The starting design is a nanobody directed at a glutaredoxin from Shewanellaceae. All structures and effects on binding described here come from a prediction model, not from laboratory tests.

Target sequence: MKNLMLILLLGFCVYQGWQDFGPRPALVPLYDAPYVAVYGRDSCGHTQRLLRELRREGLAPHYFNVDDAEVADSLHERMESQGMSTKRYDLPVVDVNAKFSIRPPLAGVRADLQATN

Starting design: QVQLQESGGGLVQPGGSLRLSCAASGFTFSEYAMSWVRQAPGEGREWVSSISLYGGFTFYADSVKGRFTIARDNVKNTLYLLMDSLKSDDTAVYYCARLAEKEPEFDSWGQGTQVTVSS

The two are predicted to dock like this:
């Protein structure tokens, strides 16, 4: 008779301990290819300038409007997982392959895309 | 209506080369970023390479960097993957995929073309 249940219980306890005290998980990318996600508002000049610059270069940024509560909640959850404050922050917040930047210039976004490739 | 049709796969020896093509129709090809994604037997899908709308920016997975080249011809509505120095680990079905405009996801896929690298 195998003690498989005891082996599974021991494995589960080790897994739970590792989850509690292990390294902070890396932020999960939105999908499995290089991307630029821009979080901002229609009324934010910094957001709209960056979007125009990215589109002009053909980089196909994905725009998320934080006035949508589901968008804001998702962004805040991801920022908090990385130790970032969500009480007050400047826009746009840019996610390049799971790396957040606040108000980055176009050259910074390009560098982040190339660094993660 | 969107159609992506891959071709150019086959059987090659290690160290060999292949050129894959993807013919696009049913949409304005030049308005979309495009990618190659592969799936080995018994594995999940693995992103291989992406190219920007005008071809000015190319991106590669670490596993293929320096060996594969993505290109596009927006006049012929065709995406390419030039594969050099092929290894057995490159054995997979290769898919052409279109990046969605709004969501960070692929919204259209081709049928795939088989690449087999064996000695």
């Amino acid at each position: 008779m195998k003690n498989l249940m005891l082996i599974l219980l021991l494995g589960f306890c080790v897994y739970q301990g590792w989850q509690d005290f292990g390294p902070r998980p890396a932020l999960v990318p939105l999908y499995d290819a290089p991307y630029v996600a821009v979080y901002g508002r229609d009324s934010c000049g910094h957001t709209q300038r960056l979007l125009r610059e990215l589109r002009r270069e053909g980089l196909a940024p994905h725009y998320f409007n934080v006035d949508d509560a589901e968008v804001a909640d998702s962004l805040h959850e991801r920022m908090e997982s990385q130790g970032m404050s969500t009480k007050r922050y400047d826009l746009p917040v840019v996610d390049v392959n799971a790396k957040f930047s606040i108000r980055p210039p176009l050259a910074g976004v390009r560098a982040d895309l190339q660094a993660t490739n | 209506q969107v159609q992506l049709q891959e071709s150019g796969g086959g059987l090659v020896q290690p160290g060999g080369s292949l050129r894959l093509s993807c013919a696009a129709s049913g949409f304005t090809f030049s308005e979309y970023a495009m990618s190659w994604v592969r799936q080995a037997p018994g594995e999940g899908r693995e992103w291989v390479s992406s190219i920007s709308l005008y071809g000015g920016f190319t991106f590669y997975a670490d596993s293929v960097k320096g060996r594969f080249t993505i290109a596009r011809d927006n006049v012929k509505n065709t995406l390419y993957l030039l594969m050099d120095s092929l290894k057995s680990d490159d054995t997979a079905v290769y898919y052409c995929a279109r990046l969605a405009e709004k969501e960070p996801e692929f919204d259209s896929w081709g049928q795939g073309t088989q690449v087999t690298v064996s000695s």

Residues are numbered sequentially along each chain, not by an antibody scheme. In the binder's CDR2, Leu53 makes a backbone-to-backbone hydrogen bond with target Gly58, which Tyr54 also touches. Binder Phe57 rests against target Leu59 and Arg110, and binder Phe59 against target Pro34, Leu113 and Asn117. Binder Thr58, Tyr60 and Lys65 hydrogen-bond to that same Asn117, while framework Trp47 covers the target loop from Asp32 to Pro34.

In CDR3, Pro104 sits among target Leu30, Tyr31, His62 and Phe64. Binder Leu99 and Phe106 also meet Tyr31, and the backbone of binder Lys102 bonds to His62. Each candidate is built on and compared with the incumbent, the best design so far.

## Candidate 1: F59Y

The thing to know about F59Y is that it greatly weakens the predicted interaction. Phenylalanine lies against target Pro34, Leu113 and Asn117, but with tyrosine the binder has no reliable placement. The added hydroxyl may be hard to bury in this largely nonpolar site. The starting design stays.

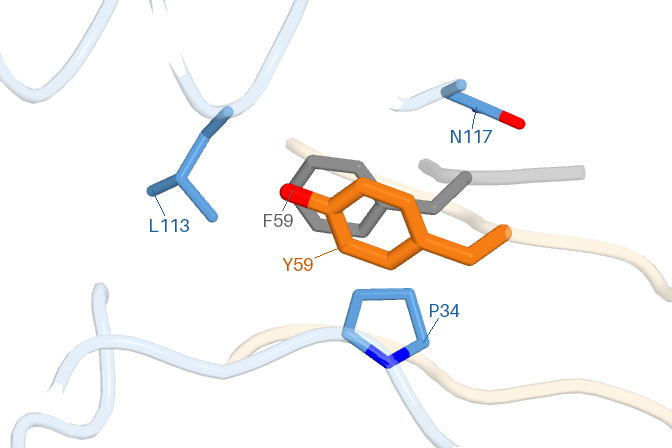
F59Y, with the old side chain in gray, the new one in orange, and target Pro34, Leu113 and Asn117 in blue. The close-ups each come from a single predicted structure, whose polar contacts are dashed; a bond that most other predictions lack is treated as absent in the text.

## Candidate 2: L99N

Per the model, binding moves upward after L99N, and this candidate becomes the incumbent. Leucine touches target Tyr31 and His62, whereas asparagine makes no consistent contact. Binder Pro104 also loses touch with target Leu30, Tyr31 and His62. In exchange, binder Phe57 reaches target Gln114, and binder Glu105 meets target Tyr31 and bonds to the backbone of target Ala33. The benefit may come from CDR3 resettling.

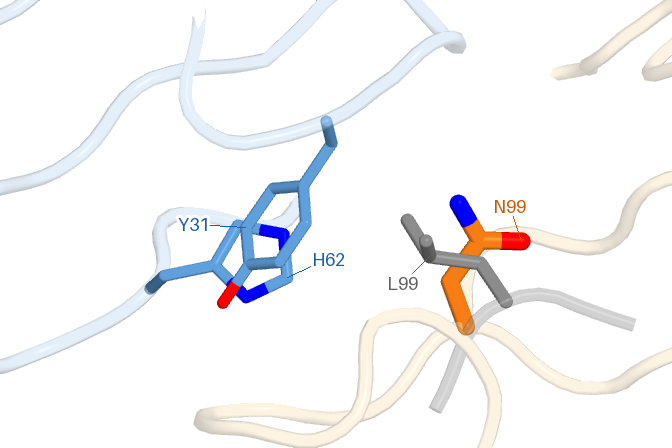
L99N beside target Tyr31 and His62.

## Candidate 3: A33L

The predicted effect of A33L on binding is about neutral. The binder's Ala33, in CDR1, only grazes target Ala60, and leucine makes fuller contact. That extra nonpolar contact apparently counts for little, and the substitution is not kept.

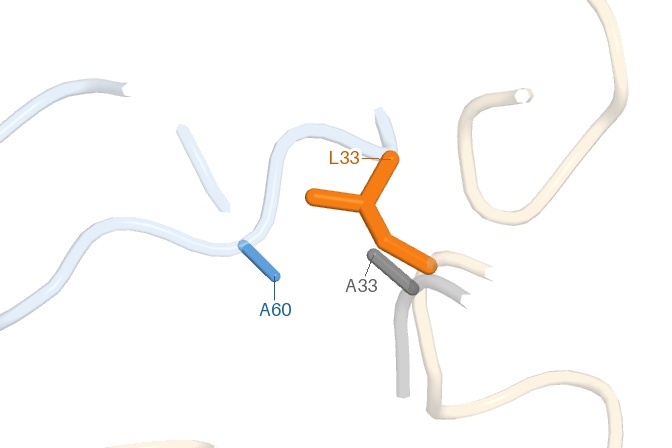
A33L beside target Ala60.

## Candidate 4: L53I

Engineered into the incumbent, L53I loosens predicted binding. Isoleucine retains both the backbone hydrogen bond with target Gly58 and the contact with Gly58 and Ala60, so the contacts do not explain the loss. Leucine stays.

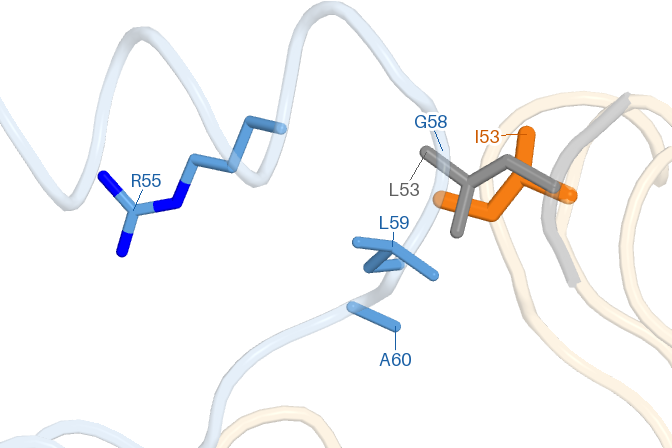
L53I with target Arg55, Gly58, Leu59 and Ala60.

## Candidate 5: E105V

E105V strengthens the modelled interaction and is carried forward. Glutamate leans on target Tyr31 and bonds to the target backbone at Asp32 and Ala33, but its negative charge sits close to that of Asp32. Valine merely brushes Tyr31, so relief of repulsion plausibly outweighs the lost bonds.

Elsewhere, binder Asn99 gains a hydrogen bond to target Tyr31, and binder Lys65 one to the backbone of target Asn117. Binder Pro104 regains target Leu30, while binder Phe57 leaves target Gln114.

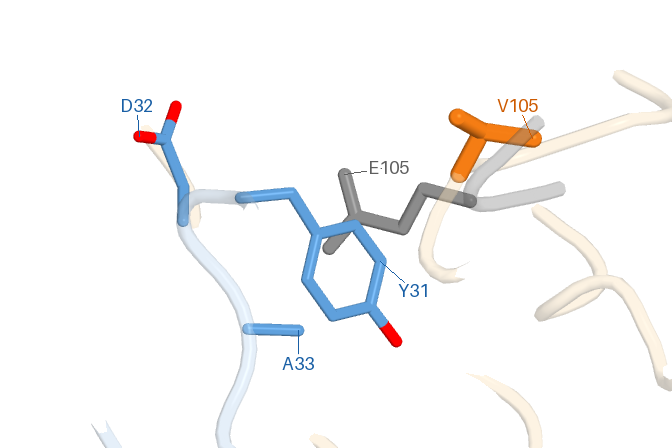
E105V with target Tyr31, Asp32 and Ala33.

## Candidate 6: P104Q

Computed binding moves sharply downward after P104Q. The incumbent's proline nestles among target Leu30, Tyr31, His62 and Phe64, and the glutamine variant cannot be placed with confidence. A flexible polar chain probably suits this ring-rich patch poorly. Proline is retained.

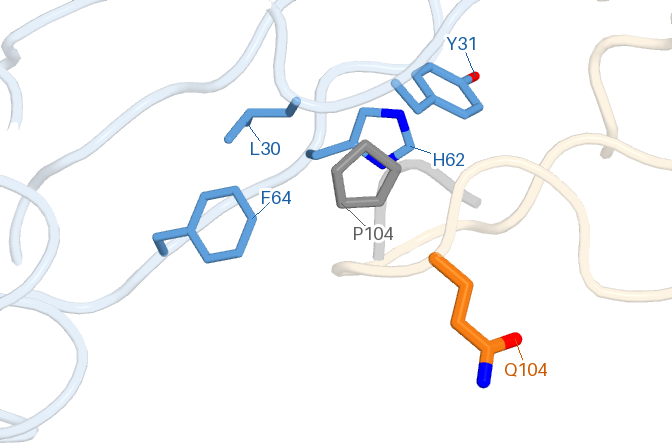
P104Q laid onto the earlier pose, with target Leu30, Tyr31, His62 and Phe64.

## Candidate 7: Y54H/T58Y

The effect of Y54H/T58Y on predicted binding is strongly detrimental. Binder Tyr54 lies along target Glu57 and Gly58, and binder Thr58 makes a backbone hydrogen bond to target Asn117. Neither replacement holds a lasting contact, so either or both could be responsible. The pair is dropped.

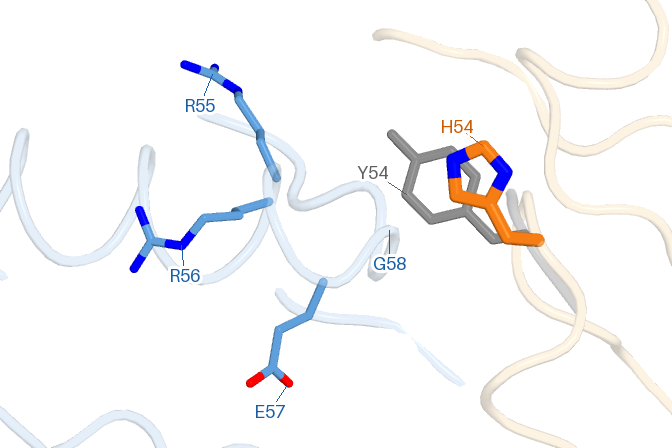
Y54H with target Arg55, Arg56, Glu57 and Gly58.

## Candidate 8: F57Y

Built into the incumbent, F57Y tightens modelled binding and is kept. The ring still rests against target Leu59 and Arg110, and the new hydroxyl hydrogen-bonds to target Glu57. The same exchange is costly at binder position 59, which suggests that a hydroxyl pays where it has room and a polar partner.

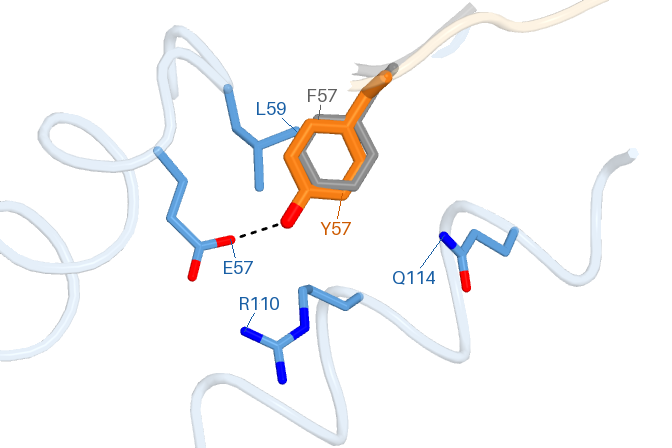
F57Y with target Glu57, Leu59, Arg110 and Gln114.

## Candidate 9: A33I/E101R

The thing to know about A33I/E101R is that it strengthens the predicted interaction, and both substitutions join the incumbent. Binder Ile33 settles against target Ala60, where alanine has no stable contact. Binder Arg101 keeps the backbone hydrogen bond that glutamate makes to target His62. The added contact, the charge reversal or both may help. Neither substitution is tested alone, and leucine at position 33 reaches Ala60 without benefit.

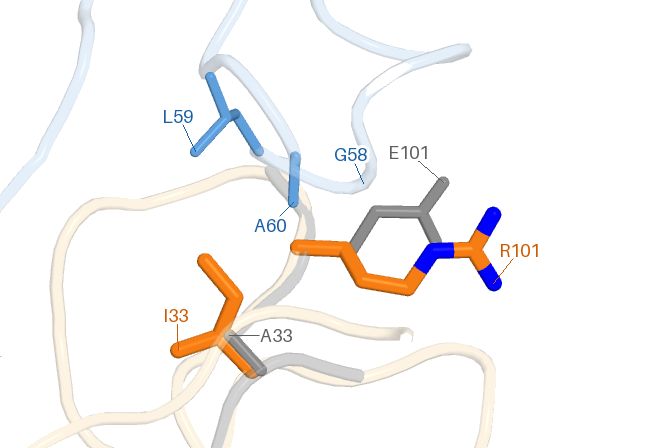
A33I/E101R with target Gly58, Leu59 and Ala60.

## Candidate 10: Y57N

Per the model, binding falls steeply after Y57N. Tyrosine bonds to target Glu57 and spreads across Glu57, Leu59 and Arg110, while asparagine leaves the complex without a dependable arrangement. A short polar side chain seems unable to replace the ring's reach and surface. Tyrosine stays.

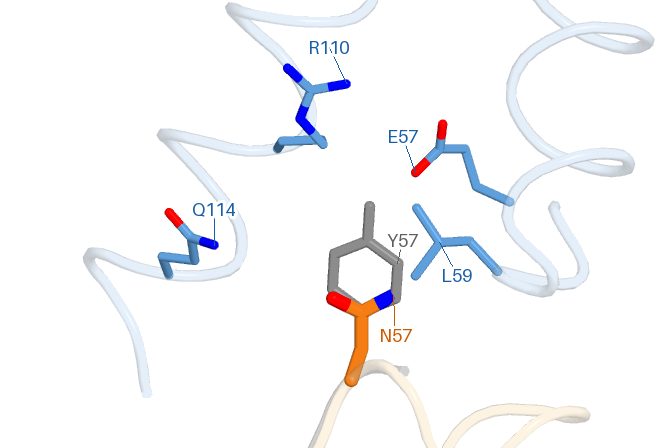
Y57N laid onto the earlier pose, with target Glu57, Leu59, Arg110 and Gln114.

## Candidate 11: P104V

The computed effect of P104V on binding is severely detrimental. Proline's fit against target Leu30, Tyr31, His62 and Phe64 gives way to an uncertain placement of the binder. Valine is nonpolar and similar in size, so those properties alone appear insufficient. The incumbent stands.

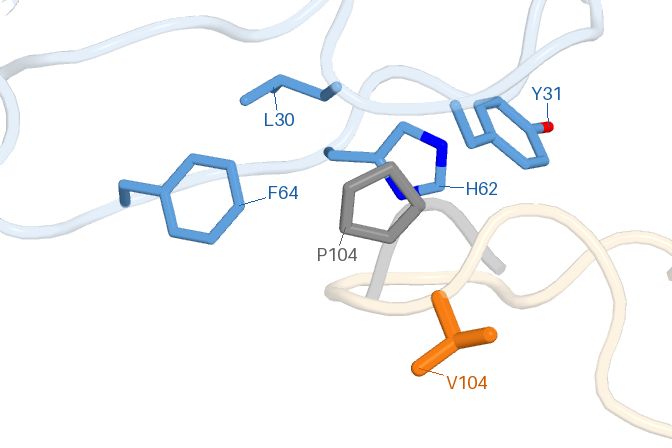
P104V laid onto the earlier pose, with target Leu30, Tyr31, His62 and Phe64.

## Candidate 12: P104A

Introduced into the incumbent, P104A greatly loosens predicted binding and is not kept. Alanine still touches target Leu30 and Tyr31 but loses His62 and Phe64. A backbone hydrogen bond to His62 also passes from binder Lys102 to binder Glu103. Together with the glutamine and valine results, this suggests that proline both fills the patch and sets the loop's shape.

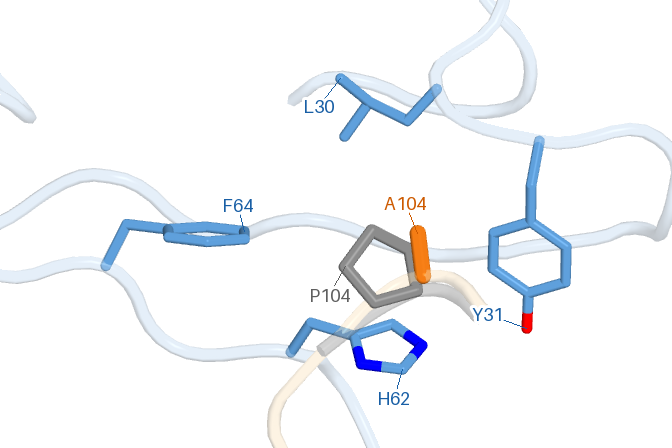
P104A with target Leu30, Tyr31, His62 and Phe64.

## Candidate 13: S50Y/L53H

S50Y/L53H weakens the modelled interaction by a wide margin. Binder Ser50 skims target Ala33 and Pro34, and binder Leu53 touches and bonds to target Gly58. With both replaced, no trustworthy pose emerges. Crowding at position 50 and polarity at 53 are possible causes that this candidate cannot separate. Neither substitution is kept.

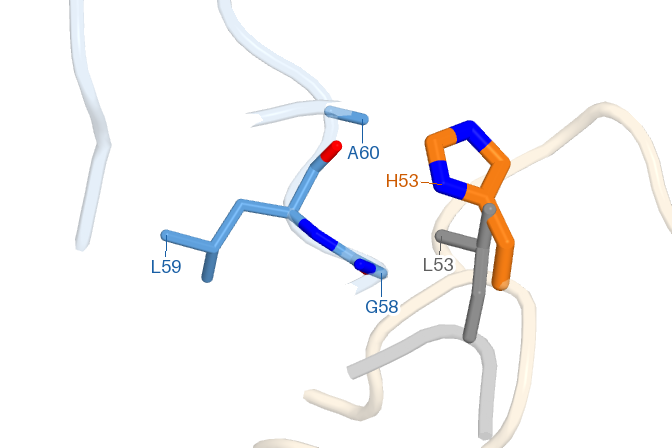
L53H with target Gly58, Leu59 and Ala60.

## Candidate 14: Y54D/F59S

Predicted binding after Y54D/F59S drops far below that of the incumbent, which stays. The pair removes the ring lying on target Glu57 and Gly58 and the ring against target Pro34, Leu113 and Asn117, and the binder's position becomes uncertain. Lost aromatic surface is a likely cause, and aspartate may also repel Glu57, but each substitution's share is unknown.

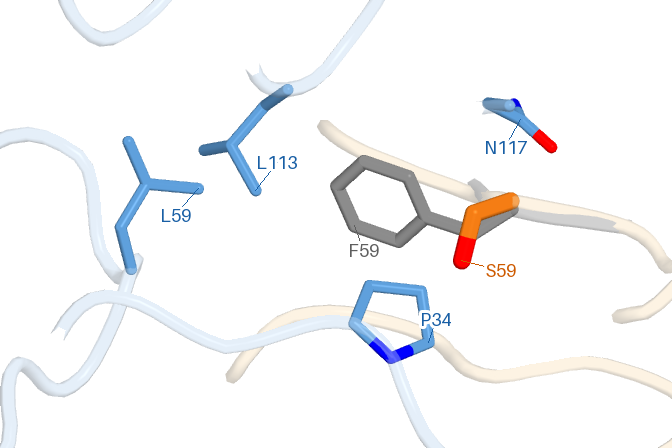
F59S laid onto the earlier pose, with target Pro34, Leu59, Leu113 and Asn117.

## Candidate 15: S50L

The effect of S50L on computed binding is detrimental. Serine and leucine both make only glancing contact with target Ala33 and Pro34, so the contacts offer no explanation. Extra bulk may be unwelcome here, which would also fit S50Y/L53H. Serine is retained.

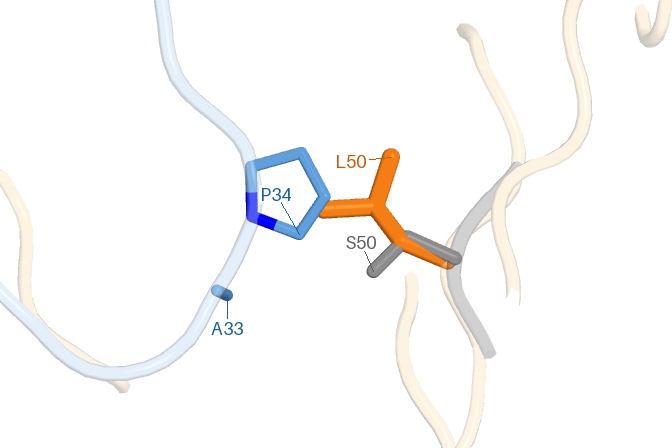
S50L beside target Ala33 and Pro34.

## Candidate 16: V105R

Engineered into the incumbent, V105R roughly preserves predicted binding, and valine stays. Both side chains only brush target Tyr31, and arginine gains no salt bridge to target Asp32. Avoiding a negative charge here seems to matter more than supplying a positive one.

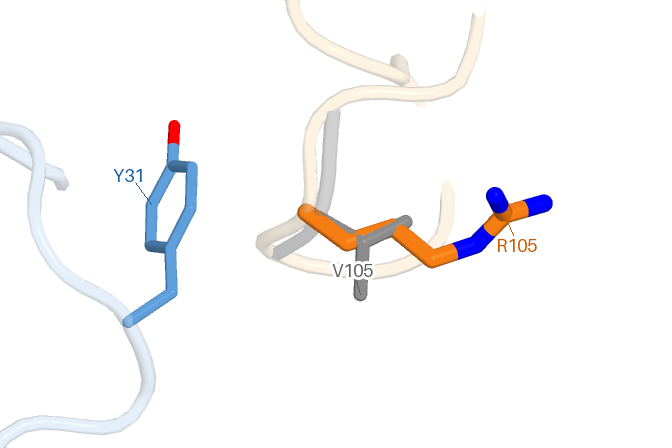
V105R beside target Tyr31.

## The best design and what the target favors

The best design carries A33I/F57Y/L99N/E101R/E105V. It is predicted to bind far better than the starting design, and its interface is modelled with confidence.

Final design: QVQLQESGGGLVQPGGSLRLSCAASGFTFSEYIMSWVRQAPGEGREWVSSISLYGGYTFYADSVKGRFTIARDNVKNTLYLLMDSLKSDDTAVYYCARNARKEPVFDSWGQGTQVTVSS

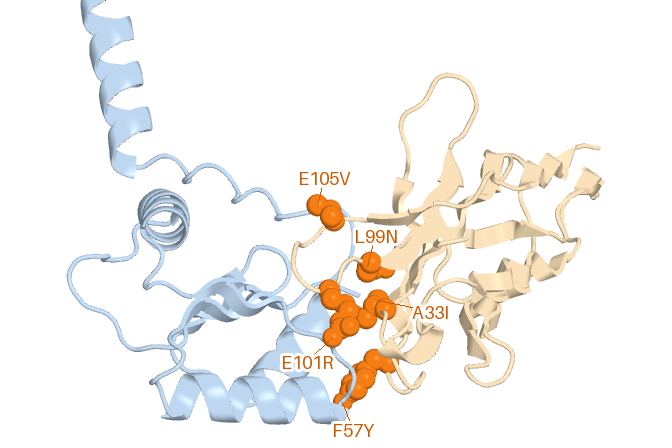
The whole final complex, with the target in pale blue, the binder in pale orange and the side chains that differ from the start as orange spheres.

The predictions favor an interface carried by rings: proline at binder position 104 against target Leu30, Tyr31, His62 and Phe64; phenylalanine at binder 59 against target Pro34, Leu113 and Asn117; and tyrosine at binder 57, covering target Leu59 and Arg110 while bonding to Glu57. Hydrogen bonds to target Gly58, His62 and Asn117 accompany them.

Elsewhere on the binder, they favor leucine at 53, a small serine at 50, asparagine over leucine at 99, and valine or arginine at 105. Ile33 with Arg101 is supported only as a pair, and the case for keeping Tyr54 and Thr58 also rests on paired substitutions. The predictions argue against replacing binder Pro104, removing the ring at 57, adding a hydroxyl at 59, enlarging position 50, or placing a negative charge near target Asp32.